# Changing a nanobody against PTS sugar transporter subunit IIA

The target is subunit IIA of a PTS sugar transporter from Erysipelotrichaceae, part of a bacterial system that couples sugar uptake to phosphorylation.

Target sequence: MNVGMILISHGEFAKAALGSAEMIAGPQEQIIALALTEDKSLETLESEIVEAYQTLMKENDQVLALCDIYGGTPFNALLKTMLKGTPILAYTGLSLPLLIDLIFSRNTMNSMDELKKHILETQNMVLKEIELPSFDDEDEED

The binder is a 113-residue nanobody, numbered sequentially along its chain rather than by an antibody scheme.

Starting sequence: QVQLQESGGGLVQAGGSLRLSCAASGNTFIIYGMGWYRQAPGKEREFVAAIFIFGSTRYADSVKGRFTISRDNAKNTVYLQMNSLKPEDTAVYYCASGNGQYWGQGTQVTVSS

Folding the sequences together gives this model.
């Protein structure tokens, strides 16, 4: 199935994340980044989400949304859109590694349930402590 | 510019095995995710396997349990291990970047009975 994406954030974070992902993966289609600016109302952002959804559904079977943080205005605009009946699968915690994975993986899934499972597995891998390599055969003091 | 070069194709008996390689030139290519696709004569190109940035994999139903995709980050190379080959696996095999933007030239795999 084909999955369109909406990225939504305070300020330019979502647009910048898409820009960074495109630096790595090349230009992307079917991903729309929306910014909450200081002078943009919640209602305007809701309208932009609906418009992005409608645009993406012209060429996709489903829409996935990622917003920056739980409980903020981008989150609330997205939630209100969903409550009014727009069928979007939505997650908080937009990050560059999650976005880069979904650029490739989103269109390889057979169902939304499979996509949900994949997203959770990926999210468990995006934050890792950077550790030193194991000691080799040399004896080193602790 | 990313360039992809497949190798390891050839003629093999049914039930046999081959390992395809896809060498990538360019910086950090392996972290973008990679896929294998195939095209038999007179058919449309079809998805075979993908490996994603964190190592998870996807397979077409027709190859599950027989084919394994893997990668070697140090060599910027992705592999397709093909076991229990069948005549219907006969095709030109292409590696591609996960977004479909970069494609190799293809390597022929022919499975005889």
């Amino acid at each position: 199935m084909n999955v369109g994406m909406i990225l939504i954030s305070h300020g330019e974070f979502a647009k910048a994340a898409l820009g960074s992902a495109e630096m790595i993966a090349g230009p992307q289609e079917q991903i729309i980044a929306l910014a909450l600016t200081e002078d943009k109302s919640l209602e305007t952002l809701e309208s932009e989400i609906v418009e992005a959804y409608q645009t993406l559904m012209k060429e996709n079977d489903q829409v996935l949304a990622l917003c920056d943080i739980y409980g903020g205005t981008p989150f609330n605009a997205l939630l209100k859109t969903m409550l009014k009946g727009t069928p979007i699968l939505a997650y908080t915690g937009l990050s560059l590694p999650l976005l880069i994975d979904l650029i490739f993986s989103r269109n390889t899934m057979n169902s939304m349930d499979e996509l949900k499972k994949h997203i959770l597995e990926t999210q468990n891998m995006v934050l890792k402590e950077i550790e030193l390599p194991s000691f080799d055969d040399e004896d080193e003091e602790d | 510019q990313v360039q992809l070069q497949e190798s390891g194709g050839g003629l093999v008996q049914a039930g046999g095995s081959l390992r395809l390689s896809c060498a990538a030139s360019g910086n950090t290519f392996i972290i973008y995710g990679m896929g294998w696709y195939r095209q038999a004569p007179g058919k449309e190109r079809e998805f075979v396997a993908a490996i994603f940035i964190f190592g998870s994999t996807r397979y077409a139903d027709s190859v599950k349990g027989r084919f394994t995709i893997s990668r070697d980050n140090a060599k910027n190379t992705v592999y397709l291990q093909m076991n229990s080959l069948k005549p219907e696996d006969t095709a030109v095999y292409y590696c591609a970047s996960g977004n479909g933007q970069y494609w190799g030239q293809g390597t022929q795999v022919t499975v005889s009975s």

The site is largely helical, mixing hydrophobic side chains such as the target's I100, F104 and M125 with polar ones such as D101, T108 and E114. The starting nanobody meets it mainly through its CDR2 loop. Every structure and binding effect here is computed, not measured. Each design modifies the best one so far, called the parent.

## F52W

Would F52W make the complex more or less stable? Less stable, the prediction says. In CDR2, F52 rests against the target's F104, S105, T108 and H118. With tryptophan there is no reliable pose, perhaps because the double ring is too bulky for this spot.

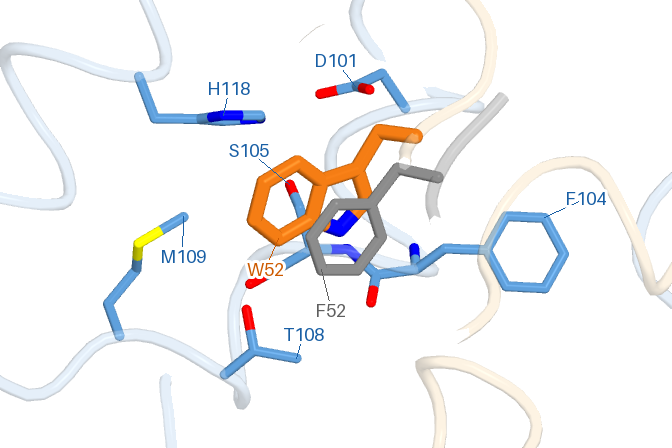
F52W beside the target's F104, S105, T108 and H118, with the old side chain gray, the new one orange and target residues blue. These views use one predicted model apiece and draw its polar contacts as dashes; the text follows the consensus of the predictions, so the two can differ.

## Y32F and F54I

Is binding impaired by Y32F with F54I? Yes, predicted binding suffers. Y32 in CDR1 only grazes the target's I24 and F104, while F54 in CDR2 covers its P97, T122, M125 and V126. The variant cannot be placed with confidence, and either the lost hydroxyl or the lost ring could be responsible.

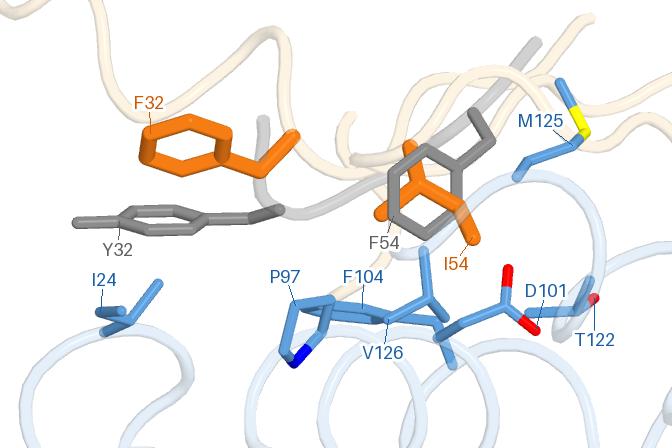
Y32F and F54I with the target's I24, P97, F104, T122, M125 and V126.

## F52Y

What does F52Y do to affinity? It raises predicted affinity. Tyrosine keeps phenylalanine's contacts, reaches the target's M109 and forms a hydrogen bond to its T108. The ring seems to fit as before, now with a hydroxyl where a polar partner is available. This becomes the parent.

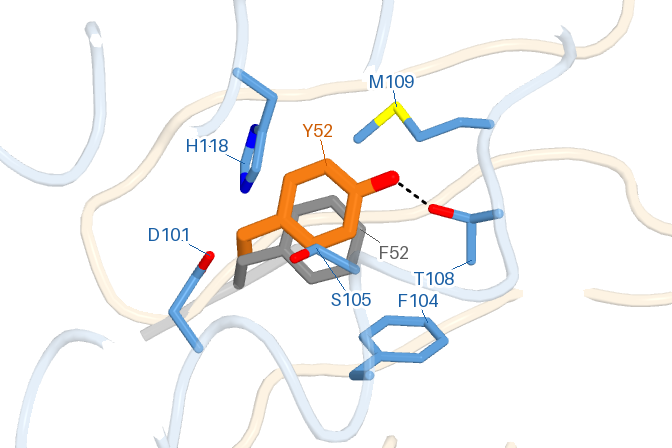
F52Y with the target's F104, S105, T108, M109 and H118.

## I53M, R58G and N99A

Would swapping the parent for the I53M, R58G and N99A variant improve our hit? Yes, it is a predicted improvement. In CDR2, flexible M53 reaches the target's P97, I100 and D101, where isoleucine in the parent meets only D101. G58 gives up arginine's packing and its salt bridge to the target's E114. In CDR3, A99 still touches the target's A25 but loses a hydrogen bond to its backbone.

Elsewhere, the binder's Y59 and D61 gain hydrogen bonds to the target's N110, and F54 slips off the target's P97. No single change can take the credit, and all three carry forward.

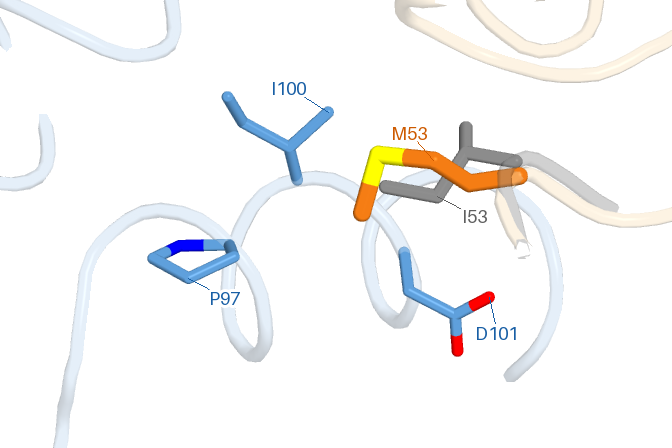
I53M with the target's P97, I100 and D101.

## Y32P, F54Q and G98A

Do Y32P, F54Q and G98A undermine what the parent does well? Yes, predicted binding falls sharply. P32 still touches the target's I24 but cannot hydrogen-bond to its backbone as tyrosine does. Q54 bonds to the target's T122 but leaves V126, and A98 in CDR3 meets its A25. Putting a polar amide on a greasy patch is one plausible cost among several.

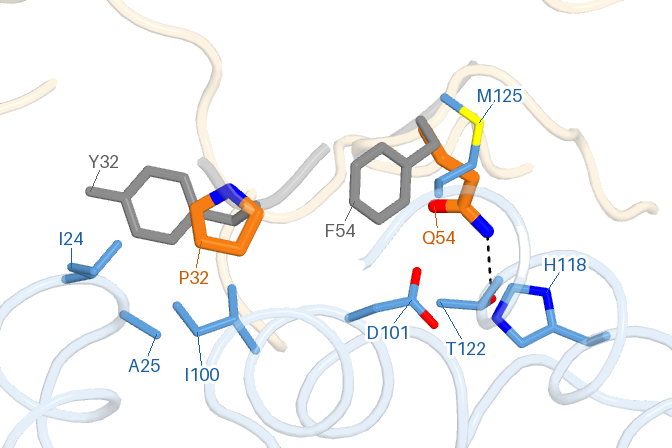
F54Q and Y32P with the target's I24, A25, I100, T122 and M125.

## A50M and G98F

True or false: A50M with G98F would boost affinity? False; predicted affinity drops steeply. A50 in CDR2 sits against the target's F104, whereas methionine meets T108 instead, and the binder's Y52 loses F104 too. F98 only brushes F104, as glycine does. The added bulk appears to disturb existing packing.

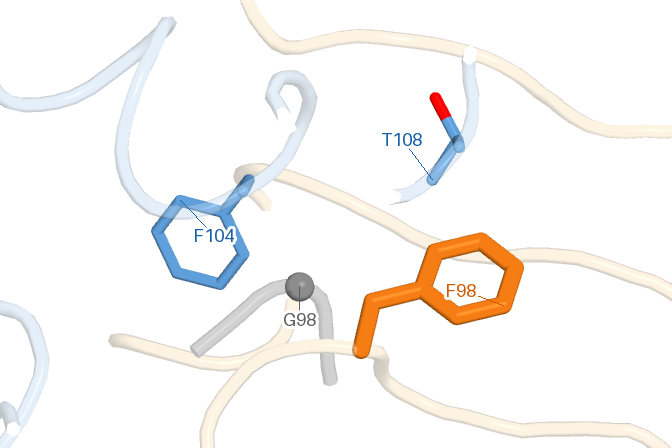
G98F with the target's F104 and T108.

## I31L, G33N and Y52F

Would I31L, G33N and Y52F make the complex more or less stable? Much less stable in the model, with no dependable pose. In the parent's CDR1, I31 skims the target's I24 and I100, and G33 skims its F104. Asparagine may crowd that ring, and F52 cannot hydrogen-bond to the target's T108, but these effects cannot be separated here.

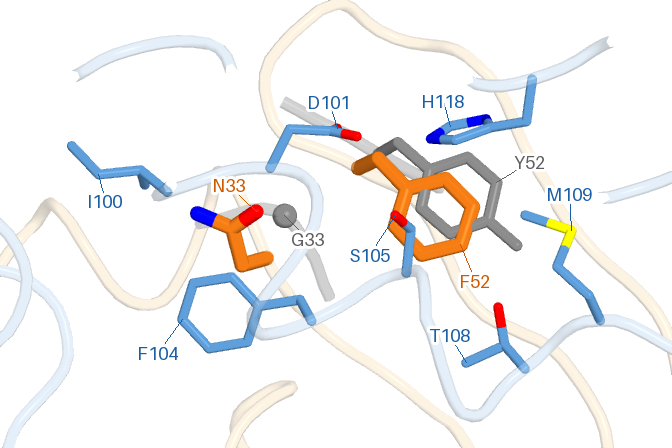
Y52F and G33N with the target's I100, F104, T108 and H118.

## Y52T, M53F and S56N

Is binding impaired by Y52T, M53F and S56N? Yes, severely, by prediction, and no convincing pose emerges. These CDR2 changes remove the tyrosine ring from the target's F104, put a rigid ring where methionine meets its P97, I100 and D101, and enlarge a serine that hardly reaches its H118. Any of them could contribute.

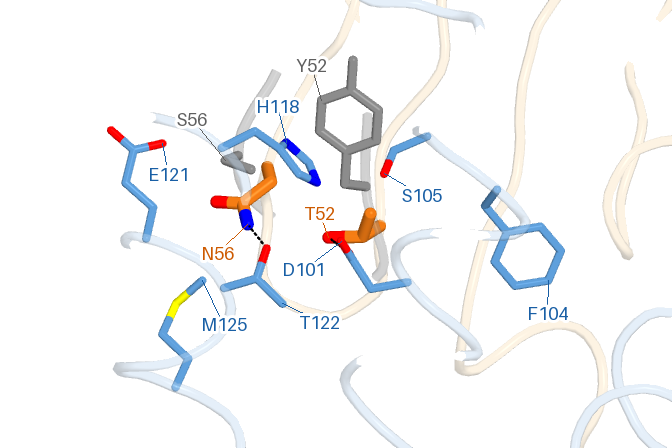
Y52T and S56N with the target's F104, S105, H118 and E121.

## A50L

What does A50L do to affinity? It greatly lowers predicted affinity. Alanine fits against the target's F104, but with leucine the complex has no trustworthy pose. Both are hydrophobic, so lack of room is the likely problem.

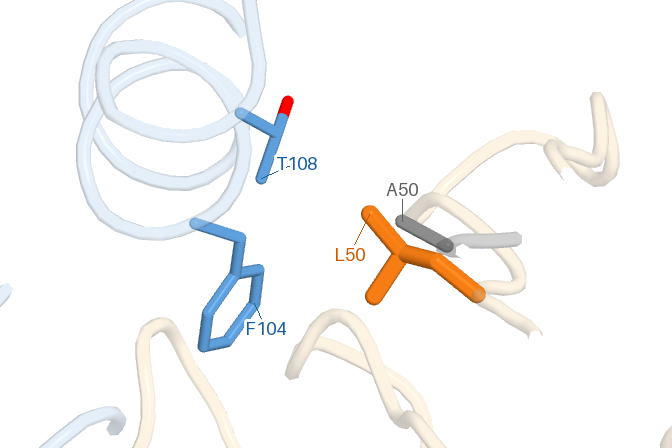
A50L with the target's F104 and T108.

## F54L

Would swapping the parent for the F54L variant improve our hit? No, it is a major predicted setback. Phenylalanine spans the target's T122, M125 and V126, while leucine keeps only M125. A new contact between the binder's Q101 and the target's A25 does not compensate. This patch seems to need a broad, flat side chain.

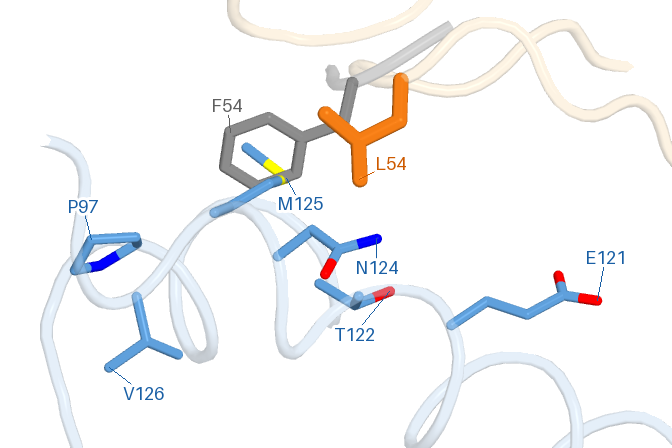
F54L with the target's T122, M125 and V126.

## Y52F

Does Y52F alone undermine what the parent does well? Yes, modelled binding is far weaker. The ring retains its packing, but the hydrogen bond to the target's T108 goes, as does the one from the binder's D61 backbone to the target's N110. Only a hydroxyl has been removed, which suggests it helps seat the neighboring interface too.

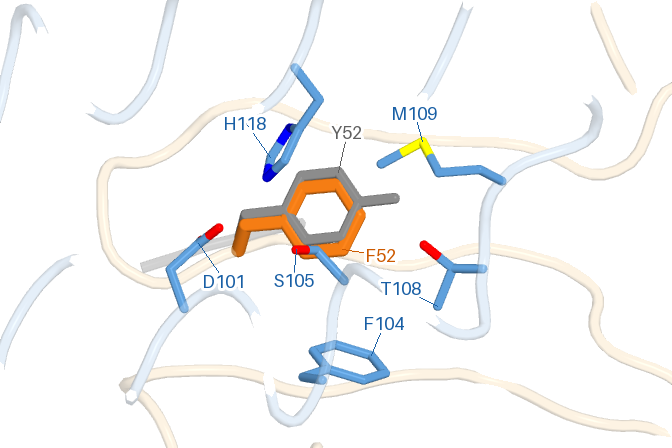
Y52F with the target's F104, S105, T108, M109 and H118.

## I31T and A99I

True or false: I31T with A99I would boost affinity? True, predicted affinity goes up. T31 makes no lasting contact, giving up isoleucine's faint ones. I99 extends alanine's contact with the target's A25 to its I24 and I103. That wider hydrophobic packing is a plausible explanation, though neither change is tested alone. Both enter the parent.

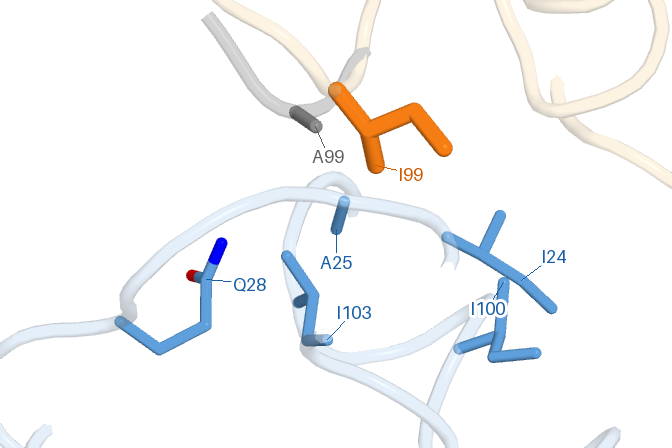
A99I with the target's I24, A25 and I103.

## M53H

Would M53H make the complex more or less stable? Less stable, as computed. Methionine lies along the target's P97, I100 and D101, while histidine just grazes D101. A shorter, polar ring probably cannot follow this partly hydrophobic surface.

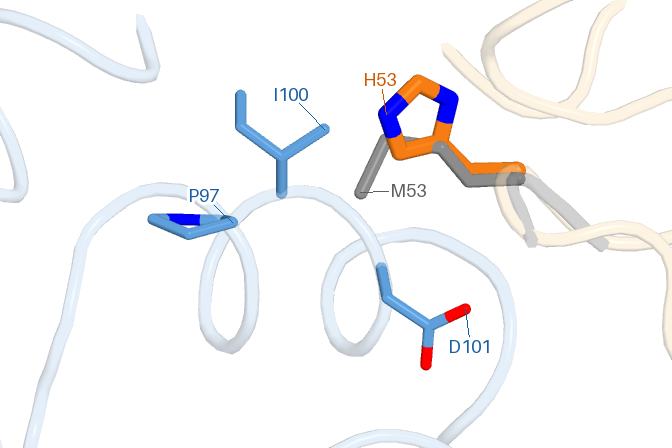
M53H with the target's P97, I100 and D101.

## Y52D

Is binding impaired by Y52D? Yes, the predicted loss is large, and no reliable pose remains. Aspartate is probably too short to replace tyrosine's packing on the target's F104, S105, M109 and H118 or its bond to T108, and its charge would be costly to bury.

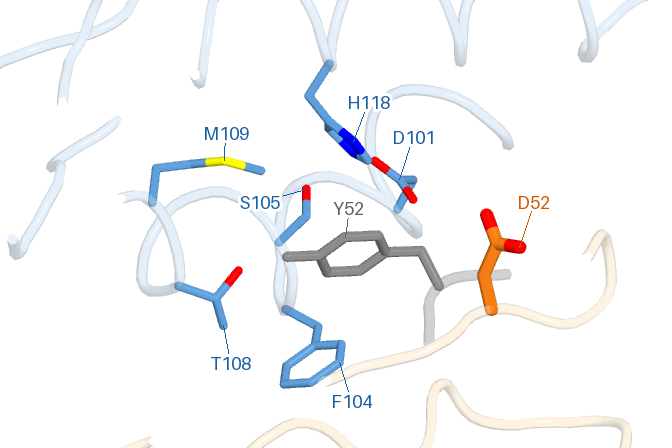
Y52D laid onto the parent's pose, with the target's F104, S105, T108, M109 and H118.

## A50R and Y52H

What do A50R and Y52H do to affinity? They lower predicted affinity drastically, leaving the pose uncertain. Both positions rest on the target's F104 in the parent. Arginine brings bulk and charge to a seemingly tight space, and histidine lacks tyrosine's reach, so either may be at fault.

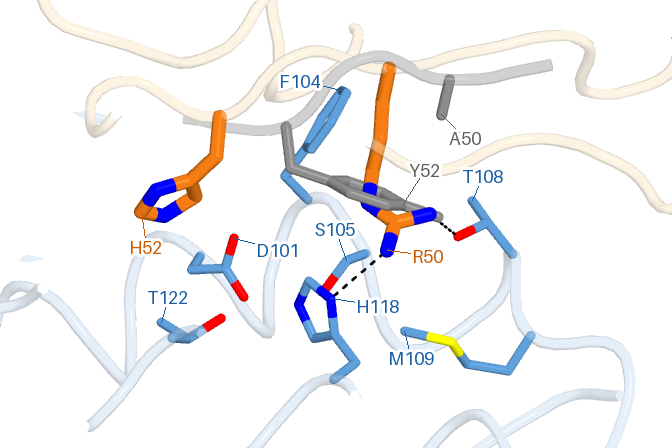
Y52H and A50R with the target's F104, S105, T108 and H118.

## G33Q and I99R

Would swapping the parent for the G33Q and I99R variant improve our hit? No, the model shows a large setback. Q33 gains packing on the target's D101 and F104 and a hydrogen bond to the D101 backbone. But R99 leaves the target's I24, A25 and I103 for glancing contact with G26 and Q28. The binder's Y32 also loses the target's I100, while F54 regains P97. The lost hydrophobic packing may outweigh the gains.

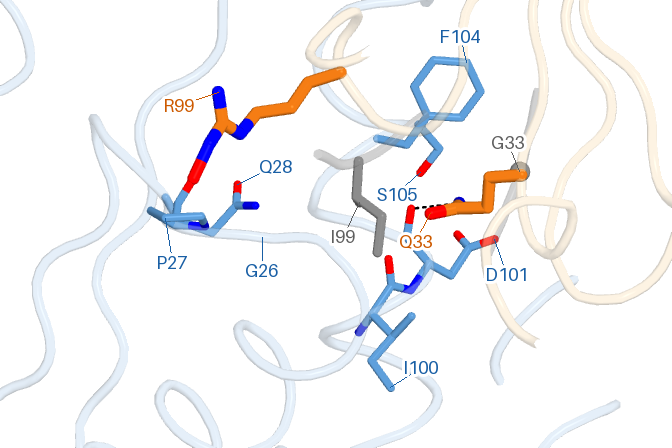
I99R and G33Q, with the old binder laid onto the new pose, near the target's G26, Q28, D101 and F104.

## F54P

Does F54P undermine what the parent does well? Yes, predicted binding collapses, with no credible pose. Proline removes the aromatic ring covering the target's T122, M125 and V126, and its constrained backbone may also distort CDR2.

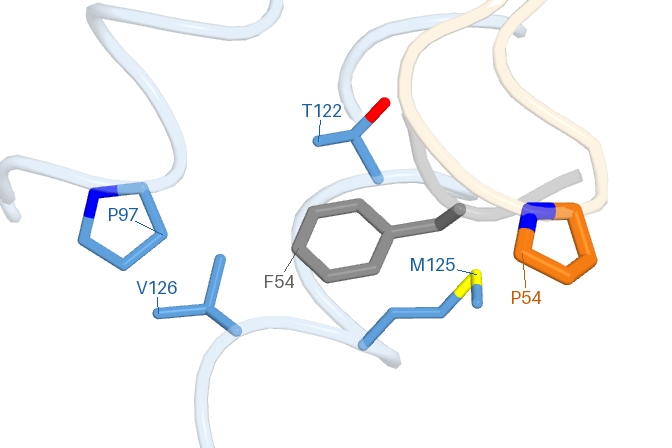
F54P with the target's P97, T122, M125 and V126.

## The final design

The best design carries I31T, F52Y, I53M, R58G and N99I, the last by way of alanine. It is predicted to bind far better than the start, with a confidently modelled interface.

Final sequence: QVQLQESGGGLVQAGGSLRLSCAASGNTFITYGMGWYRQAPGKEREFVAAIYMFGSTGYADSVKGRFTISRDNAKNTVYLQMNSLKPEDTAVYYCASGIGQYWGQGTQVTVSS

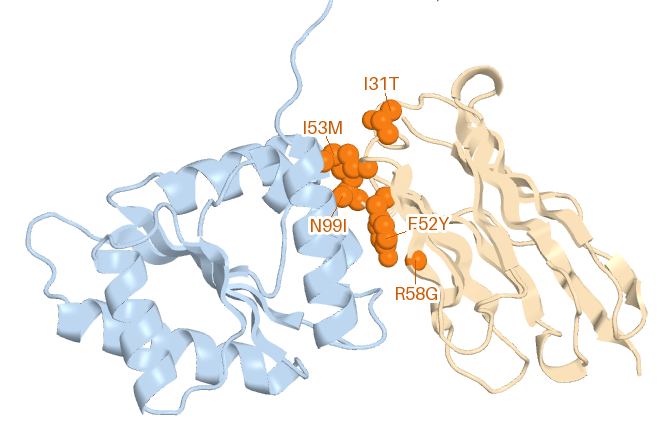
The final complex, with the target pale blue, the binder pale orange and side chains that differ from the start as orange spheres.

## What this target wants

The predictions favor a binder anchored by CDR2. Position 52 does best as tyrosine, with its ring on the target's F104, S105, M109 and H118 and its hydroxyl at T108. Position 54 favors phenylalanine over the target's T122, M125 and V126. Position 53 suits flexible methionine along the target's P97, I100 and D101, and position 50 favors small alanine beside its F104.

Around that core, the model favors hydrophobic I99 against the target's I24, A25 and I103, although that evidence comes from combined changes. The binder's Y32 packs on the target's I24 and I100, and its Y59 and D61 hydrogen-bond to the target's N110. From the framework, F47 touches the target's T108, and K64 forms a salt bridge with its E114.

The predictions argue against adding bulk at 50, replacing the tyrosine at 52, putting histidine at 53 or losing the aromatic ring at 54. More tentatively, they disfavor enlarging the binder's G33 or G98, or placing a charge at 99.